# Redesigning a minibinder against a nickel transporter

Our target was a nickel transporter from an unclassified Sulfurospirillum.

Target sequence: MKSKLLVSALFLGLATQIFAHQLWLERDGMVIKEYFGHFPNFKEKEDGKRLKAIKGDVLSPKEAYVSTQRADEYVKVQINSKGDVGLTEEMSPRKGKFVDFVVRTIFLAREGRGESKNLLALDLVPQSPNSNTFTILLDGKPLPKTKVHVIAPNTWSKSFSSDEAGVVSIKTPWSGDYVVQVDYTDKTKGEAQGKAYEQTNYVMTLHFKVD

Starting binder: SSQAEIMMDAFGFESVEEMIAFLKKQARPLAKAAKENGDEDAKKLLKVVRYMIKELEDDGDLDFDFLDLRDVLDEL

Co-folded model of the target and the binder:
Amino acid sequence: MKSKLLVSALFLGLATQIFAHQLWLERDGMVIKEYFGHFPNFKEKEDGKRLKAIKGDVLSPKEAYVSTQRADEYVKVQINSKGDVGLTEEMSPRKGKFVDFVVRTIFLAREGRGESKNLLALDLVPQSPNSNTFTILLDGKPLPKTKVHVIAPNTWSKSFSSDEAGVVSIKTPWSGDYVVQVDYTDKTKGEAQGKAYEQTNYVMTLHFKVD
Amino acid sequence: SSQAEIMMDAFGFESVEEMIAFLKKQARPLAKAAKENGDEDAKKLLKVVRYMIKELEDDGDLDFDFLDLRDVLDEL
């Protein structure tokens, strides 16, 4: 690749890592605020089009779900549990904006690391309550050699990778809100909502506070 | 904050105009490689860069999911 092609690819790659849309959660008692954007500074608004696609109604565990309401910068999900919860948002398959194939995106978000319990199809499950060591699971199976990206409260970020057993340890040196992201691309063709797709992009986050 | 503002802060652009100028500088060699050499990677990158230039010129901002860039970058 010529050096100017490399500069463009590196620029867009960094932009993707820093700004690609995430779903993330923040707990406020028995309310889960579900944000769509990029933690912490970019939040889609309800009067735009992208937040409207976020439904807030596929909660894990299912029994914790009470109701969904809309707010200006988030979807408001009422719950009946103080335990960890997760939300899944499956987007309709669509032709990728810059490629010639159809992609389905699944956003997943977990609030809390208090329970060693798998809640989501792609998940970061703590090895013990509030541990900085997690197993990355896809459909209940460990994902080895998979990168996670940690965004700290002061906007510093760092990547860590899982080992052969799918286990990753992160650092949380500051108090405040953290978001950890893991991505996975499944090249298996399928059909959803009456539309064929050629791959699924998973984007999962975990939010927790460090006191 | 808008997508363009966050991006300018992260990459050190002082204005939307400076970001447009940078993208236009990238577009020229991409266009040449795509046309003269049939470079498929250059075509893919050029499509993204031109889209960004147009949005910034028309609106002063960007309004797309950067995950769409992931689809391109995985193909390079």

All the structures and binding effects here were computed, and it would take experiments to confirm them.

## 1. Binder position 69

Under the first mutation, phenylalanine in place of Leu69, the predicted interface became weaker. The leucine had touched both Leu12 and Phe98 of the target, while the ring reached only Phe98. Nearby, the binder's Asp71 lost its hold on the target's Val99 and Asn201. Perhaps the ring was too bulky for this spot. We kept the starting design as our baseline.

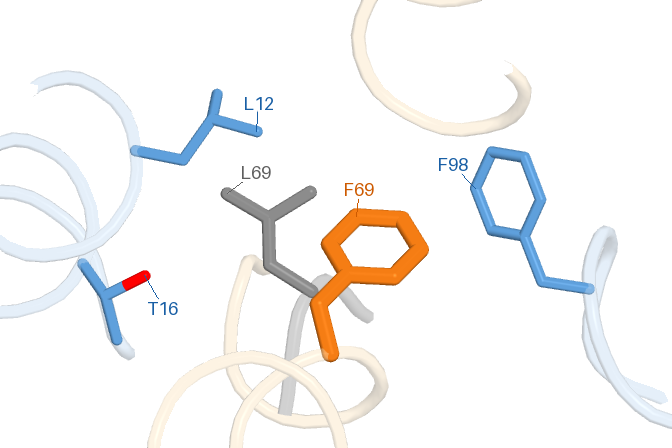
Phenylalanine in place of Leu69, with the old side chain gray, the new one orange, and the target's Leu12, Thr16 and Phe98 blue. Each close-up shows one of several predicted models, with close polar atoms joined by dashes; the discussion ignores those that don't recur across predictions.

## 2. Binder positions 63, 71 and 75

When tyrosines went in place of Asp63 and Asp71, and tryptophan in place of Glu75, predicted recognition deteriorated sharply. Those acids had made salt bridges to the target's Arg50 and Lys187 and a hydrogen bond to its Asn201. The mutant could not be placed reliably, so we could only suspect that trading these polar links for large rings asked too much.

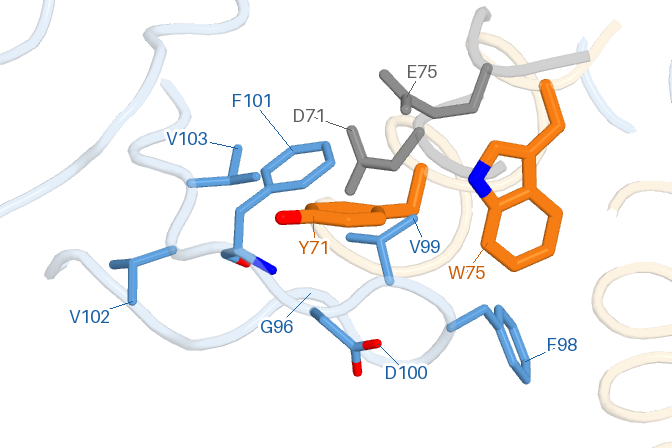
Tyrosine in place of Asp71 and tryptophan in place of Glu75, overlaid on the earlier pose near the target's Phe98, Val99 and Phe101.

## 3. Binder positions 11 and 64

With lysine in place of Phe11 and methionine in place of Phe64, the binder appeared to underperform the baseline. Its ring at position 11 had rested against the target's own Phe11, along with Leu14, Ala15 and Phe19. Lysine retained only the Phe11 contact, whereas methionine still met the target's Phe98. A charge on that greasy patch was the likelier problem, although the mutations were not separated.

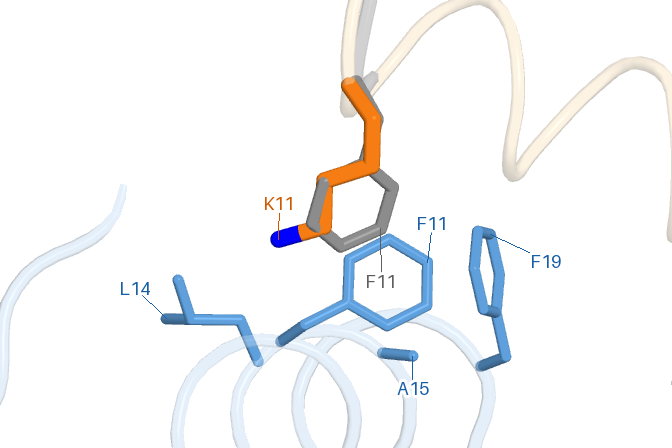
Lysine in place of the binder's Phe11, beside the target's Phe11, Leu14, Ala15 and Phe19.

## 4. Binder position 69

Under isoleucine in place of Leu69, the modelled interface grew stronger. Both side chains touched the target's Leu12 and Phe98, so the contacts alone did not explain the gain. Isoleucine branches closer to the backbone and may simply have fitted more snugly. This mutant became the baseline.

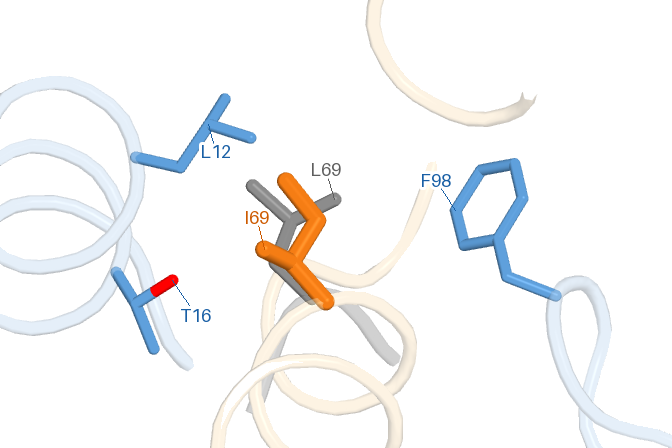
Isoleucine in place of Leu69, near the target's Leu12, Thr16 and Phe98.

## 5. Binder position 70

Once tyrosine was put in place of Arg70, predicted recognition deteriorated. Consider what the arginine had been doing: it formed a salt bridge with the target's Asp183 and hydrogen bonds to Thr185 and the backbone of Tyr184 and Tyr202. Tyrosine only grazed the target's Thr16 and Thr185. This polar site seemed to call for a positive charge with several hydrogen-bond donors, so the arginine stayed.

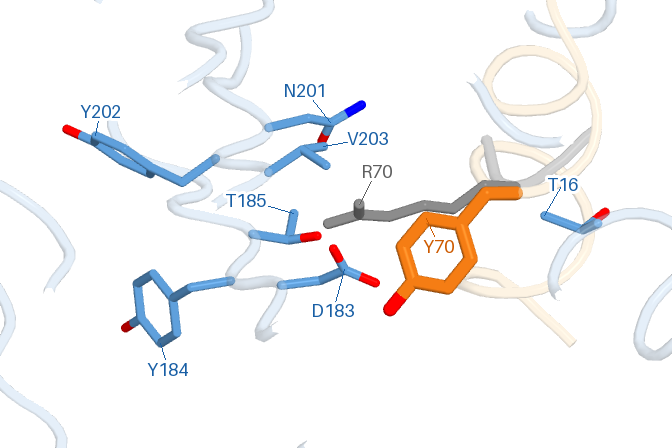
Tyrosine in place of Arg70, with the target's Asp183, Tyr184, Thr185 and Tyr202.

## 6. Binder positions 23, 41 and 64

With phenylalanine in place of Leu23, tryptophan in place of Asp41 and valine in place of Phe64, the binder appeared to roughly match the baseline. Position 23 still met the target's Phe11. Tryptophan settled against the target's Leu5 and Ala9, where aspartate had hardly reached, but the shorter valine gave up its Phe98. Gains and losses may have cancelled, and we kept none of these mutations.

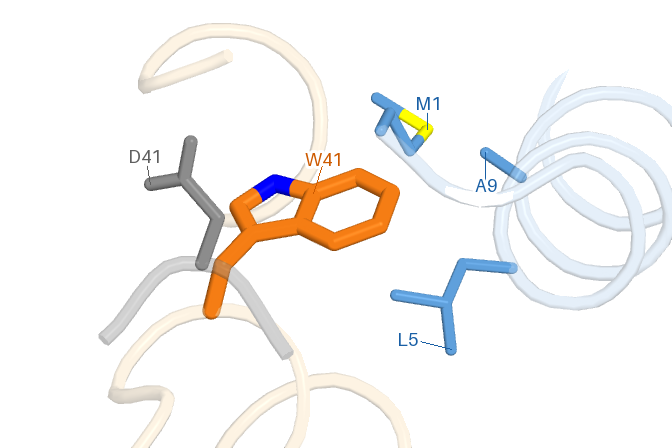
Tryptophan in place of Asp41, near the target's Met1, Leu5 and Ala9.

## 7. Binder position 11

Under tyrosine in place of Phe11, the computed interface was neither clearly stronger nor weaker. The ring preserved the packing against the target's Phe11, Leu14 and Ala15, and tyrosine added hydrogen bonds to the target's backbone. Burying a hydroxyl means stripping away its water, which may have offset those bonds. The baseline kept phenylalanine.

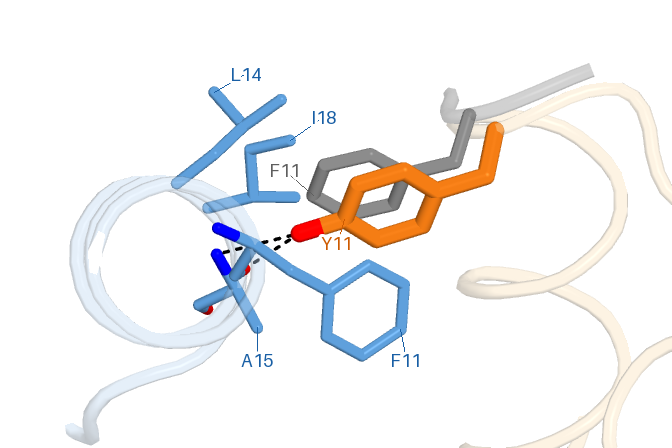
Tyrosine in place of the binder's Phe11, beside the target's Phe11, Leu14, Ala15 and Ile18.

## 8. Binder positions 3 and 29

When methionine went in place of Gln3 and glutamate in place of Pro29, predicted recognition improved. Neither old residue had a steady contact in the baseline. Methionine now lay against the target's Phe19 and Phe42, as suits a flexible, nonpolar chain, while glutamate just brushed its Lys4. Removing proline may also have steadied the binder's second helix. We could not divide the credit, and both mutations entered the baseline.

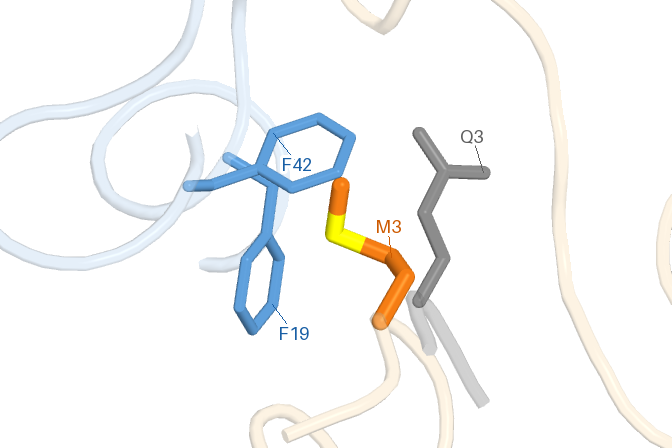
Methionine in place of Gln3, with the target's Phe19 and Phe42.

## 9. Binder positions 11 and 30

With glutamine in place of Phe11 and isoleucine in place of Leu30, the binder appeared to fall far short of the baseline. Glutamine still touched the target's Phe11 but lost Leu14 and Ala15. Isoleucine kept the target's Ser8 and added Leu5. Suspicion therefore fell mainly on the polar side chain at position 11, though the pair could not prove it.

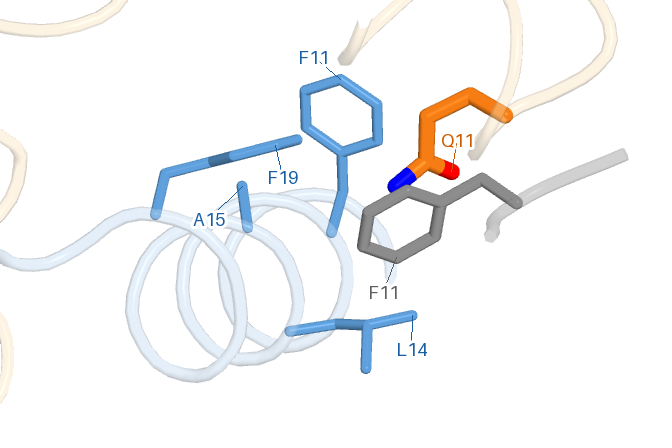
Glutamine in place of the binder's Phe11, near the target's Phe11, Leu14, Ala15 and Phe19.

## 10. Binder positions 29, 41 and 69

Under lysine in place of Glu29, and arginines in place of Asp41 and Ile69, the predicted interface became much weaker. No trustworthy binding arrangement emerged, so we had only the old contacts to reason from. Position 69 had sat between the target's nonpolar Leu12 and Phe98, a costly place to bury a charge, and position 29 had been near its positive Lys4. Either clash could have contributed.

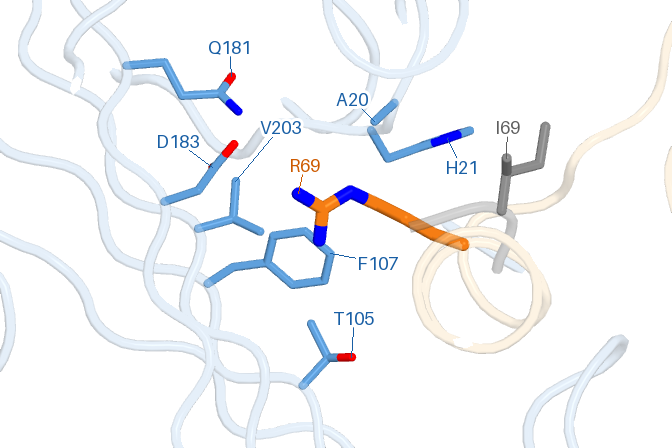
Arginine in place of Ile69, overlaid on the earlier pose, with the target's Ala20, His21, Phe107 and Asp183.

## 11. Binder positions 11, 22 and 29

When we put arginine in place of Phe11, valine in place of Phe22 and lysine in place of Glu29, predicted recognition deteriorated greatly. Arginine only skimmed the patch the ring had covered. Valine lost the packing against the target's Val7 and Phe11, and lysine found no stable partner. Together, the mutations probably stripped too much nonpolar cover from the target's first helix.

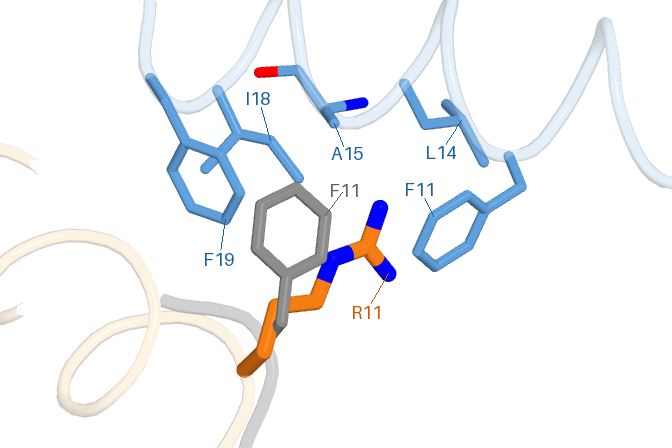
Arginine in place of the binder's Phe11, with the old binder overlaid on the new pose beside the target's Phe11, Leu14 and Ile18.

## 12. Binder position 76

With valine in place of Leu76, the binder appeared about level with the baseline. This terminal residue went from glancing contact with the target's Ala9 to glancing contact with its Met1. Little seemed to depend on it, and leucine remained.

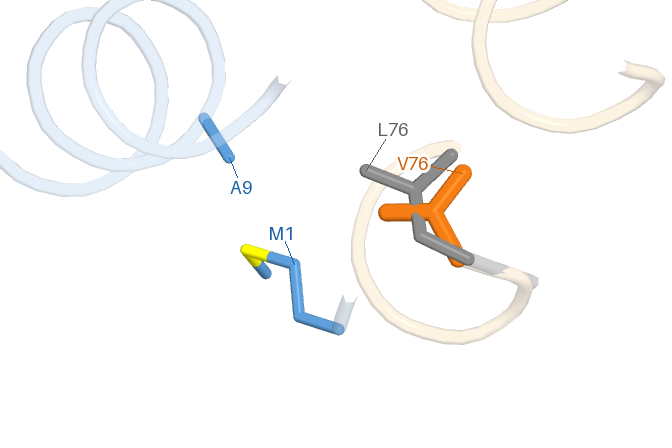
Valine in place of Leu76, near the target's Met1 and Ala9.

## 13. Binder positions 48, 67 and 71

Under proline in place of Val48, asparagine in place of Leu67 and isoleucine in place of Asp71, the modelled interface strengthened. Isoleucine gave up a hydrogen bond to the target's Asn201 but spread across Val99, Phe101 and Val103, a natural setting for a nonpolar chain. Asparagine traded packing on the target's Phe107 and Val203 for a hydrogen bond to the backbone of its His21. Proline kept the target's Phe98 and lost Leu12.

Elsewhere, the binder's Glu29 formed a salt bridge with the target's Lys4, while its Arg70 shed some hydrogen bonds. No mutant isolated any of the three changes, and all went into the baseline.

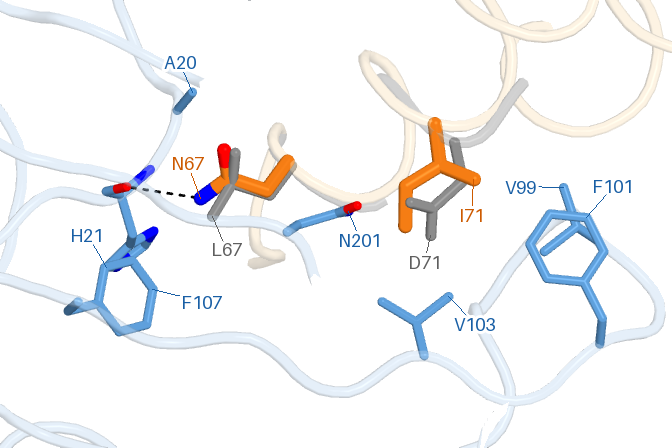
Isoleucine in place of Asp71 and asparagine in place of Leu67, with the target's His21, Val99, Phe101 and Val103.

## 14. Binder positions 67 and 68

Once phenylalanine stood in place of Asn67 and glutamate in place of Asp68, predicted recognition fell steeply. Glutamate preserved the aspartate's contacts, including the salt bridge to the target's Arg94. Phenylalanine left the target's Ala20 and His21 for Asn201 and Val203. The lost backbone hydrogen bond may have mattered, but leucine had managed without it, so added bulk at either position was also a suspect.

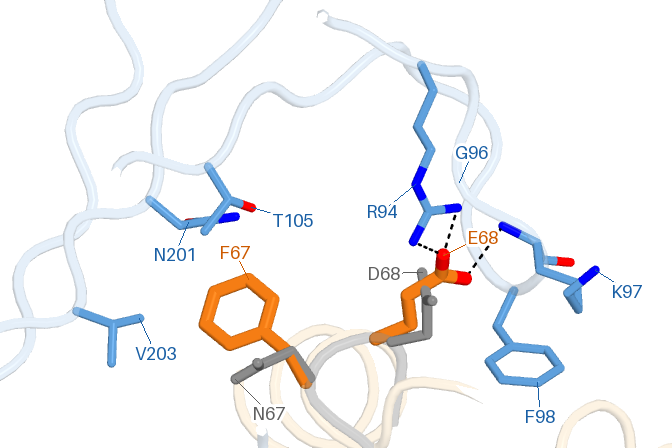
Glutamate in place of Asp68 and phenylalanine in place of Asn67, with the target's Arg94, Lys97, Asn201 and Val203.

## 15. Binder positions 7 and 23

With isoleucine in place of Met7 and proline in place of Leu23, the binder appeared to trail the baseline. Both positions kept their target partners, Phe19 and Phe11 respectively. However, the binder's Met3 slipped off the target's Phe42, and its Phe11 off the target's Ala15. Proline within the second helix might have shifted the fold, though we could not rule out the isoleucine.

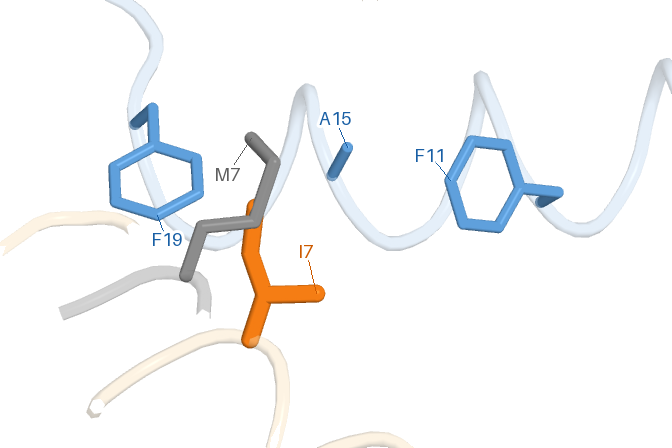
Isoleucine in place of Met7, near the target's Phe11, Ala15 and Phe19.

## 16. Binder positions 39 and 48

Under lysine in place of Asp39 and leucine in place of Pro48, the predicted interface became far weaker. Aspartate had lightly touched the target's Lys2 and Leu5, and lysine touched nothing steadily, perhaps repelled by Lys2. Leucine added a contact with the target's Leu12, yet the binder's Ile69 lost the target's Phe98. Crowding was one possible reading, but these modest shifts did not explain so large a drop.

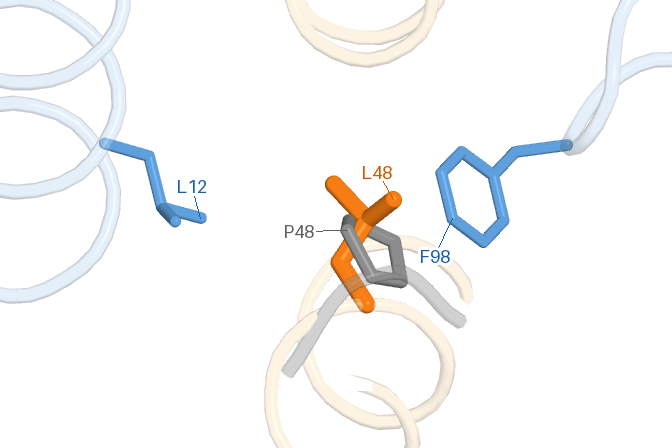
Leucine in place of Pro48, with the target's Leu12 and Phe98.

## What this target wants

The best design was mutant 13, predicted to bind far better than the start. It carried Met3, Glu29, Pro48, Asn67, Ile69 and Ile71.

Final binder: SSMAEIMMDAFGFESVEEMIAFLKKQARELAKAAKENGDEDAKKLLKPVRYMIKELEDDGDLDFDFNDIRIVLDEL

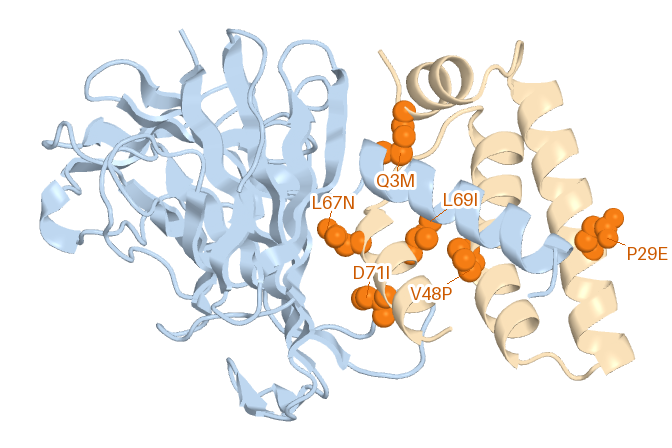
The final complex, with the target pale blue, the binder pale orange and the mutated side chains as orange spheres.

The predictions favored nonpolar cover for the target's first helix and the nearby Phe42: an aromatic ring at binder position 11, supported by Met3, Phe22 and Phe66. They preferred isoleucine at binder position 69, between the target's Leu12 and Phe98. Isoleucine at 71, against the target's Val99, Phe101 and Val103, was favored as part of a set with Pro48 and Asn67.

Around that packing, the models supported arginine at binder position 70, facing the target's Asp183. The best design also placed acids at 29, 63, 68 and 75, opposite the target's Lys4, Arg50, Arg94 and Lys187, though these were never tested singly.

The predictions argued against phenylalanine at binder position 69 and tyrosine at 70. Less directly, since other mutations came along, they disfavored a charge or amide at 11, a charge at 69, added bulk at 67 and 68, and new positive charges near the target's lysine-bearing amino terminus.